Client: My target is an AsnC family transcriptional regulator from Chloroflexota, with this sequence: MIYASINSWRPQAEYIVAIIPSWKFLSNHGAVLVLVATEPSITANEIGNRLGITERPVRRIISELVDEGYLYRIREGRRNRYTVNKNLPIPGPVTRDIAVGNLLRILRLVAPTLTS

My starting binder is a nanobody: QVQLVESGGGLVQAGGSLRLSCAASGFTNGPGNMGWYRQAPGKQRELVAAIFTNGVTYYADFVEGRFTISRGNAKNTVYLQMNSLSVEDTAVYYCATYEFLDDYDFENYWGQGTQVTVSS

Structure prediction before any mutation:
């Protein structure tokens, strides 16, 4: 962690911009999509633990993704199983020509430790 | 009582076509998103295609443009048009859907399946 090395910094350190900003590049909707694409049987509780949010907003996000056609959901035993609709465009004026599958491919290539 | 009834399966030669139908009834809020699954002997059941209530469709990669899912005018029937069939498409095909029970849970409904057999 780079803040561990910062603990020895001098008073001019008050000009240091926070290393972990209060905002994220990927919305919680995008993050949920990526997590279920990687782990199709992940639970809402497990997603919440990964994202640092509670389970209720995770369930709402999943339902919104399902309602808009980004996820197909079915129950298998005690868990849900998800399939991502990779052919849909990423919502938004900047990303409308980019399919969800392209996002998933890029994030998997740069995401740490999604493989054993 | 919720019911899903598949029809249209059968024996077809490679390169041929079949049209599967799934009639849904008994839903309190109407059938939700509807999908076709298939299961070949010794294999796990896999999603083939889905149609969402907003009209969005999903197709598995192995479909390769050969199948088309659609919803009937009454929206209680879903079709799977299957073209350019190969031996690898031989399986029991199941219609499936769900209905929400509450904010946190839902119930799956499955048809009994219809056999599709593709001969070489």

Where does it sit?

Consultant: Mainly against the target's strands, around Y72, I74 and R75, reaching nearby loops and a helix. Numbering runs sequentially along each chain, with no antibody scheme. Every structure and outcome here is a computed prediction, not a laboratory measurement.

Client: Each round builds on the best so far, the working design. Would N108E tighten or loosen its grip?

Consultant: Loosen it greatly, the prediction says. In the binder's CDR3, N108 lies against target I74 and R75 and hydrogen-bonds to the R75 backbone. With glutamate, no reliable pose emerges. An acid beside arginine looks attractive, but this backbone contact may need a short, neutral partner.

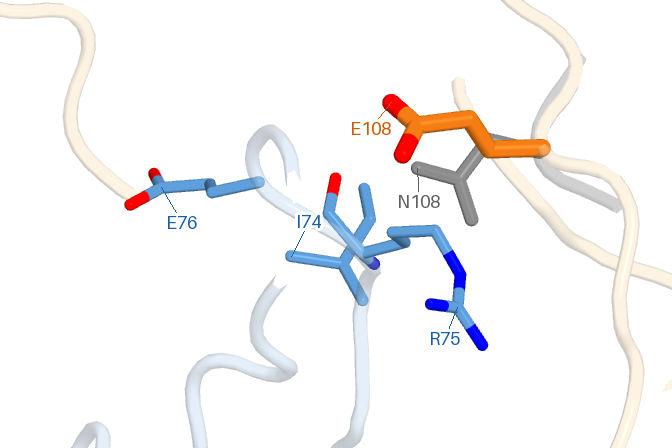
N108E overlaid on the earlier pose, with the old side chain gray, the new one orange, and target I74, R75 and E76 blue. Dashes in these pictures mark polar contacts in a single prediction; a bond that most other predictions lack is treated as absent in the text.

Client: Could N33D/T53R cost the binder some grip?

Consultant: Yes, the predicted grip loosens sharply. N33 in CDR1 touches target Y72, while T53 in CDR2 has no steady partner. The variant cannot be placed confidently. A charge against the aromatic ring may be costly, but either swap could be responsible.

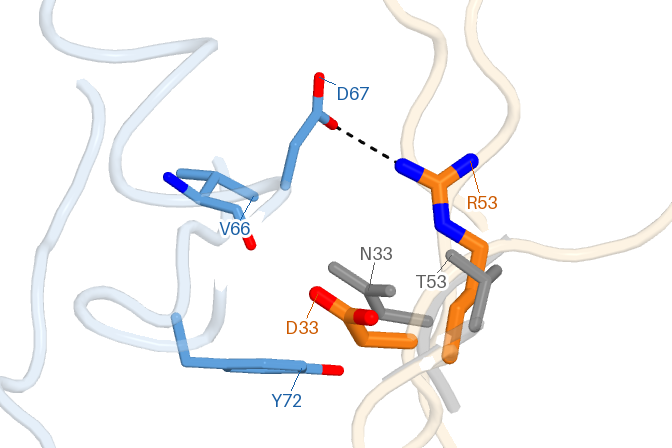
N33D/T53R with target V66, D67 and Y72.

Client: Tighter or looser after Y58R/A96F?

Consultant: Much looser, as modelled. Y58 in CDR2 rests on target T83 and N85, and A96 in CDR3 grazes Y72 and I74. The pose becomes uncertain, perhaps from losing one ring's packing or crowding another into a small space.

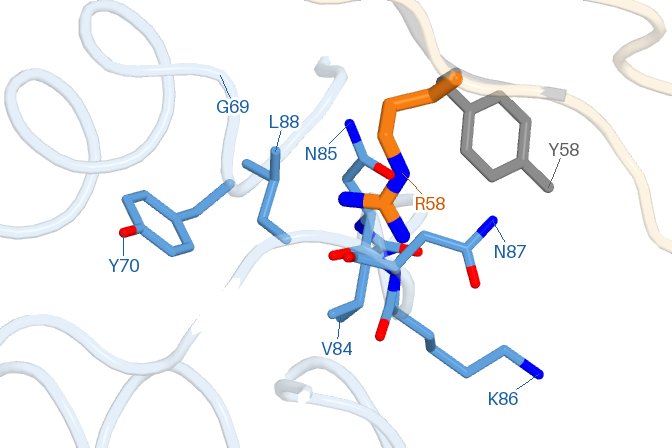
Y58R overlaid on the earlier pose, near target V84, N85 and K86.

Client: Which way does binding move with F106Y/N108S?

Consultant: Steeply downward, by prediction. F106 in CDR3 nestles among target R73, I74, R75 and N80, near binder N108's backbone bond. Adding a hydroxyl to one and shortening the other leaves no dependable pose, and this round cannot separate their effects.

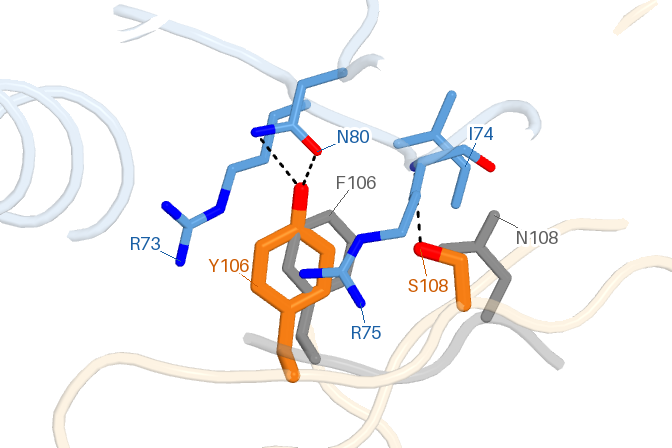
F106Y/N108S with target R73, I74, R75 and N80.

Client: Frankly, is D103A/N108W bad news?

Consultant: Yes, predicted binding suffers badly, with no settled pose. D103 in CDR3 has no steady contact here, so I suspect tryptophan is too bulky where N108 meets the target's R75 backbone. Removing the acid could also matter.

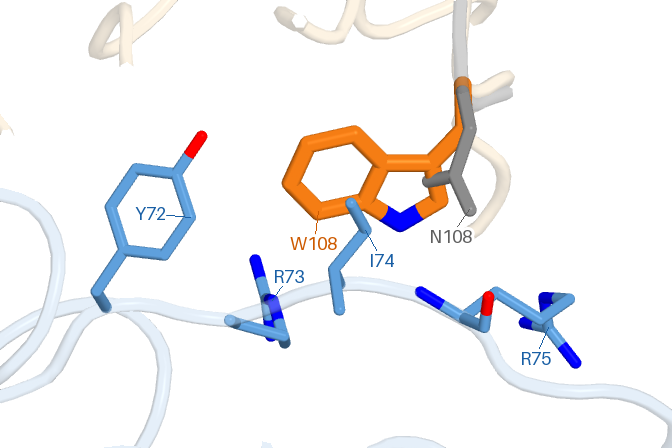
N108W overlaid on the earlier pose, beside target Y72, R73, I74 and R75.

Client: Would F106H tighten or loosen the grip?

Consultant: Tighten it, in the prediction, so this becomes the working design. Histidine trades phenylalanine's broad packing for contact and a hydrogen bond with target R75. Elsewhere, binder Y98 gains contact with R75 and a hydrogen bond to N80, and binder D103 forms a salt bridge with target R59. Binder Y104 lets go of R56 and R59. The benefit may come from this wider CDR3 rearrangement.

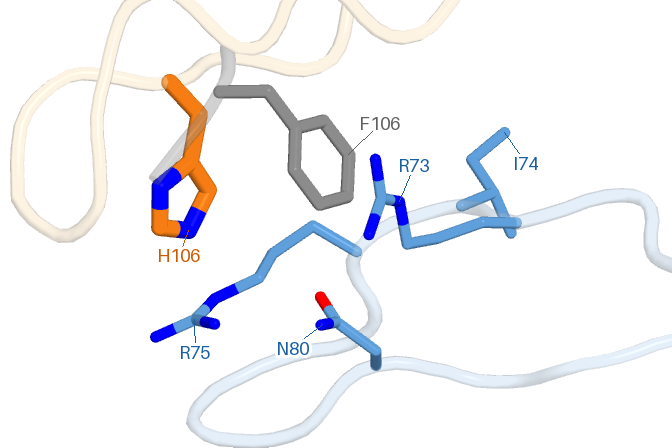
F106H with target R73, I74, R75 and N80.

Client: Could F52Y/V56Y cost some grip?

Consultant: Yes, a large loss is expected. In CDR2, F52 covers target G69, L71 and Y72, while V56 touches G69 and L88. The variant finds no convincing placement. Such a close approach to glycine may leave little room for larger side chains, though neither swap is tested alone.

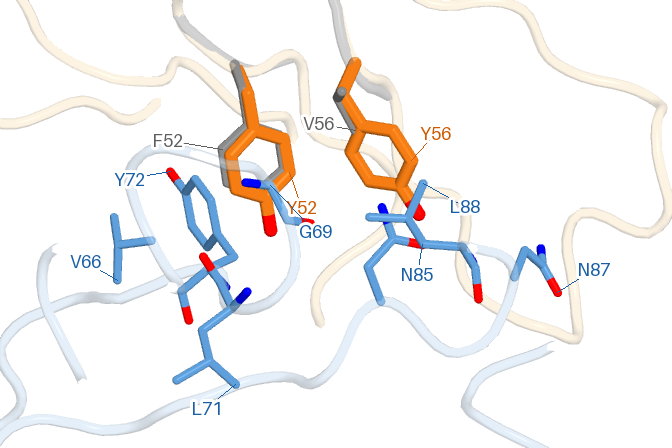
F52Y/V56Y overlaid on the earlier pose, with target G69, L71, Y72 and L88.

Client: Tighter or looser after N54S?

Consultant: Far looser, as computed. In the working design, N54 in CDR2 hydrogen-bonds to the backbone of target D67. Serine leaves the pose in doubt. It is polar too, but may be too short to reach.

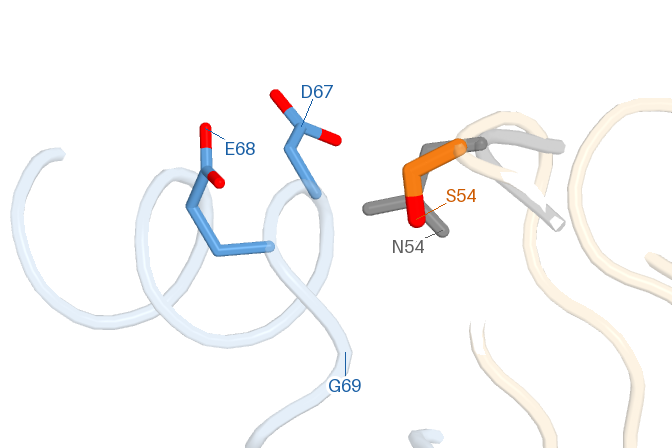
N54S with target D67, E68 and G69.

Client: In which direction does Y98E take binding?

Consultant: Upward: predicted binding improves, and Y98E joins F106H in the working design. This CDR3 tyrosine lies along target R73, I74 and R75 and hydrogen-bonds to N80. Glutamate instead makes a salt bridge with R73, while binder H106 gains contact with R73 and Y104 with R60. The charge pairing plausibly outweighs the losses: binder N54's bond to D67, V56's contact with G69 and D103's bridge to R59.

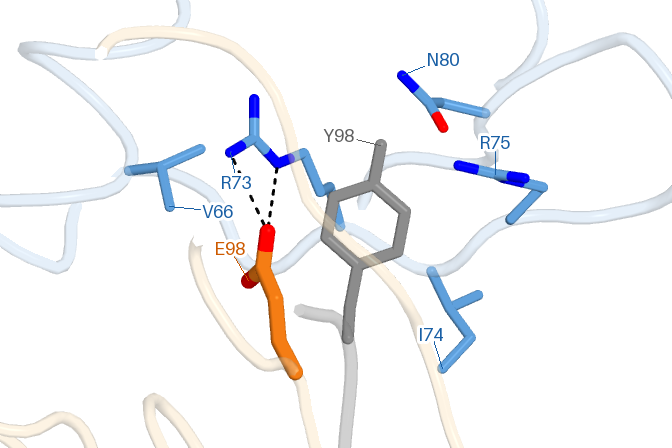
Y98E with target R73, I74, R75 and N80.

Client: Is N54D bad news for binding?

Consultant: Yes, modelled binding suffers heavily. Binder N54 now bonds to the backbone of target E68, and aspartate gives no trustworthy pose. It matches asparagine in size but is charged and cannot donate a hydrogen bond. Alongside serine's result, that suggests both reach and a donor matter.

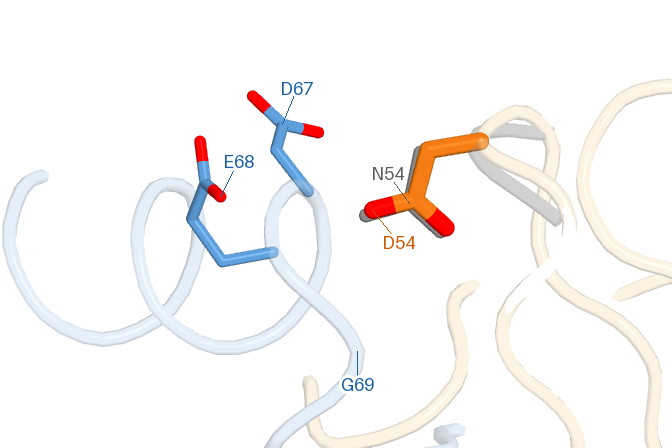
N54D overlaid on the earlier pose, near target D67, E68 and G69.

Client: Would F52D/T57I tighten or loosen the hold?

Consultant: Loosen it severely, by prediction, leaving the placement unresolved. Aspartate removes the binder's ring from target G69, L71 and Y72. T57 in CDR2 bonds to target N85 through its own backbone, which isoleucine could in principle still do. That makes F52D the likelier cause, though unproven.

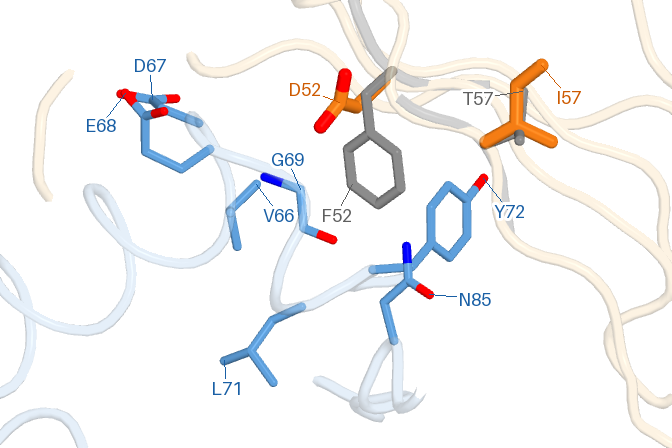
F52D/T57I overlaid on the earlier pose, with target G69, L71, Y72 and N85.

Client: Could N33L weaken the grip?

Consultant: Yes, the computed grip is far weaker. Leucine touches target Y72 just as asparagine does, and binder F100 even gains contacts with target S63, V66 and D67. The contacts don't explain this loss.

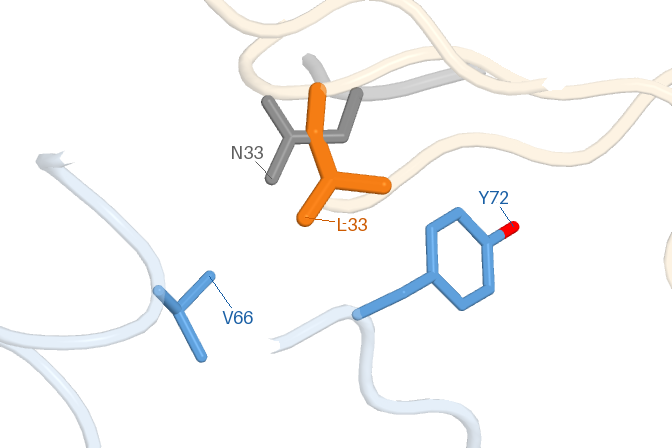
N33L with target V66 and Y72.

Client: Tighter or looser after G35I?

Consultant: Much looser is the prediction. G35 in CDR1 only brushes target Y72, and isoleucine yields no clear pose. Binder Y37, L47 and A50 already surround that tyrosine, so a branched side chain probably has nowhere to go.

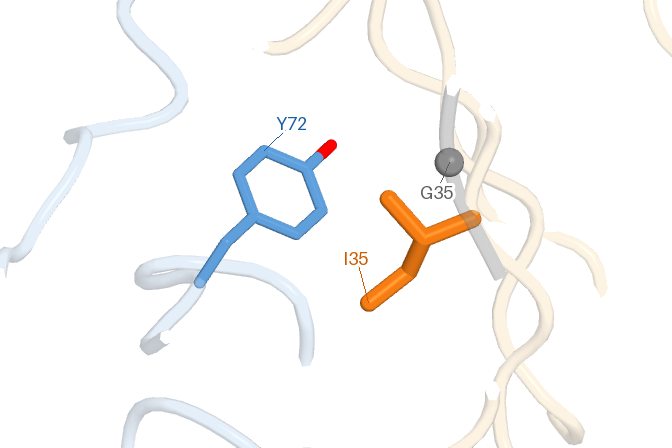
G35I with target Y72.

Client: Which way does binding go with G35L/N54K?

Consultant: Far downward, as modelled, with no secure placement. Leucine adds bulk beside target Y72, and lysine replaces the amide bonded to target E68's backbone. Both positions tolerate the earlier single swaps poorly, so either could account for it.

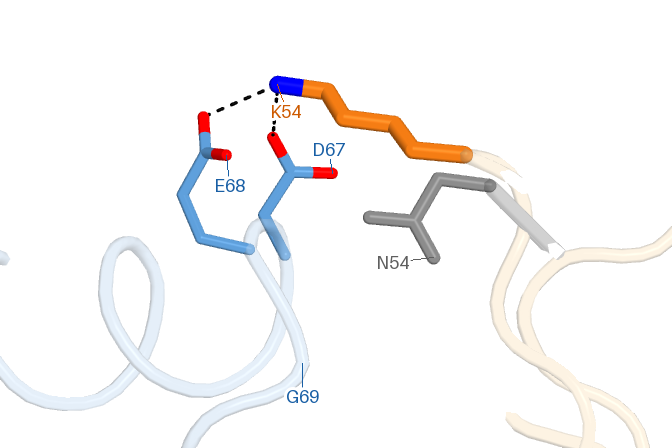
N54K with target D67, E68 and G69.

Client: Plainly, is H106F/N108S bad news?

Consultant: No, good news: predicted binding rises, and both swaps enter the working design. Phenylalanine gives up histidine's hydrogen bond to target R73 but spreads across R73, I74, R75 and N80, keeping its backbone bond to R75. Serine preserves asparagine's contact with I74 and bond to the R75 backbone, and also leans on R75. Binder N54 regains D67, V56 regains G69, and D103 forms a salt bridge with R56.

Neither swap earns the credit alone. N108S fares badly alongside F106Y, and histidine beats phenylalanine when Y98 and N108 are present, so these CDR3 positions seem to depend on their neighbours.

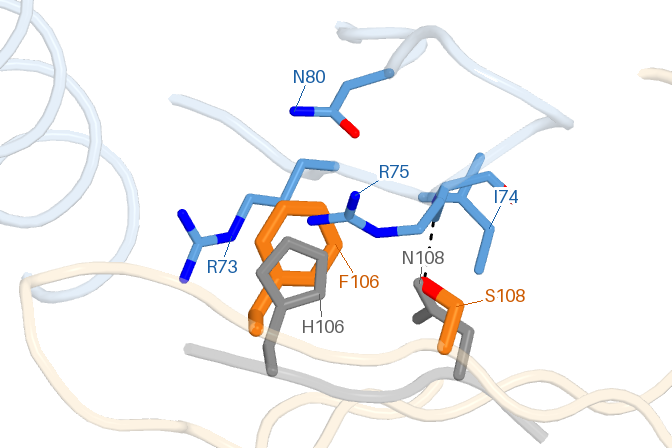
H106F/N108S with target R73, I74, R75 and N80.

Client: Would Y104N tighten or loosen the grip?

Consultant: Neither, likely: predicted binding is about the same, so the working design keeps Y104. Both side chains at this CDR3 position rest against target R59, R60 and S63, and N104 adds a backbone hydrogen bond to S63. The ring appears dispensable against this polar helix.

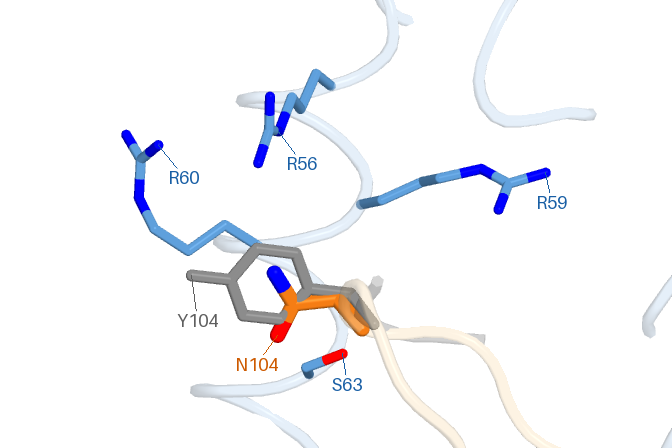
Y104N with target R56, R59, R60 and S63.

Client: Which design is best overall?

Consultant: The one carrying Y98E/N108S, with position 106 back at phenylalanine. It is predicted to bind far better than the start, with moderate confidence in its interface. Its sequence is: QVQLVESGGGLVQAGGSLRLSCAASGFTNGPGNMGWYRQAPGKQRELVAAIFTNGVTYYADFVEGRFTISRGNAKNTVYLQMNSLSVEDTAVYYCATEEFLDDYDFESYWGQGTQVTVSS

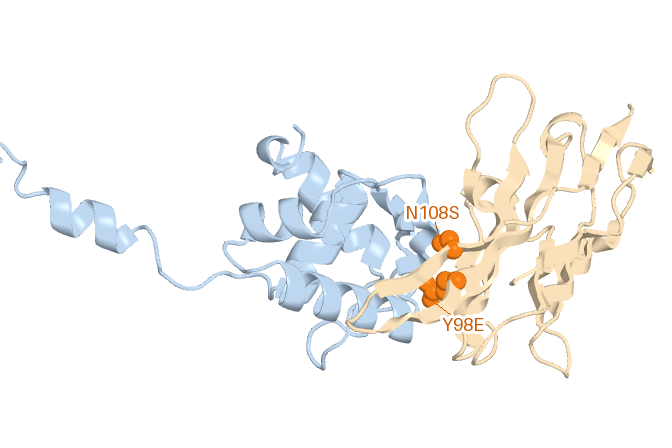
The whole final complex, with the target pale blue, the binder pale orange and the side chains that differ from the start as orange spheres.

Client: So what does this target want from a binder?

Consultant: The predictions favor well-placed CDR3 acids facing its arginines: binder E98 with R73, D105 with R75, and D103 with R56 and R59. In that setting they favor phenylalanine at 106 paired with a small, neutral hydrogen-bonding residue at 108, along target I74 and R75. Position 104 accepts either tyrosine or asparagine.

Around target Y72, they favor keeping the binder's N33, tiny G35 and aromatic F52, supported by Y37, L47 and A50. Binder position 54 does best as asparagine, reaching the target's backbone. Avoid bulk at 35, leucine at 33 and losing the amide at 54. Avoid adding acid merely because the site is rich in arginine, too: at 54 and 108, where the hydrogen-bond partner is backbone, predicted binding falls sharply.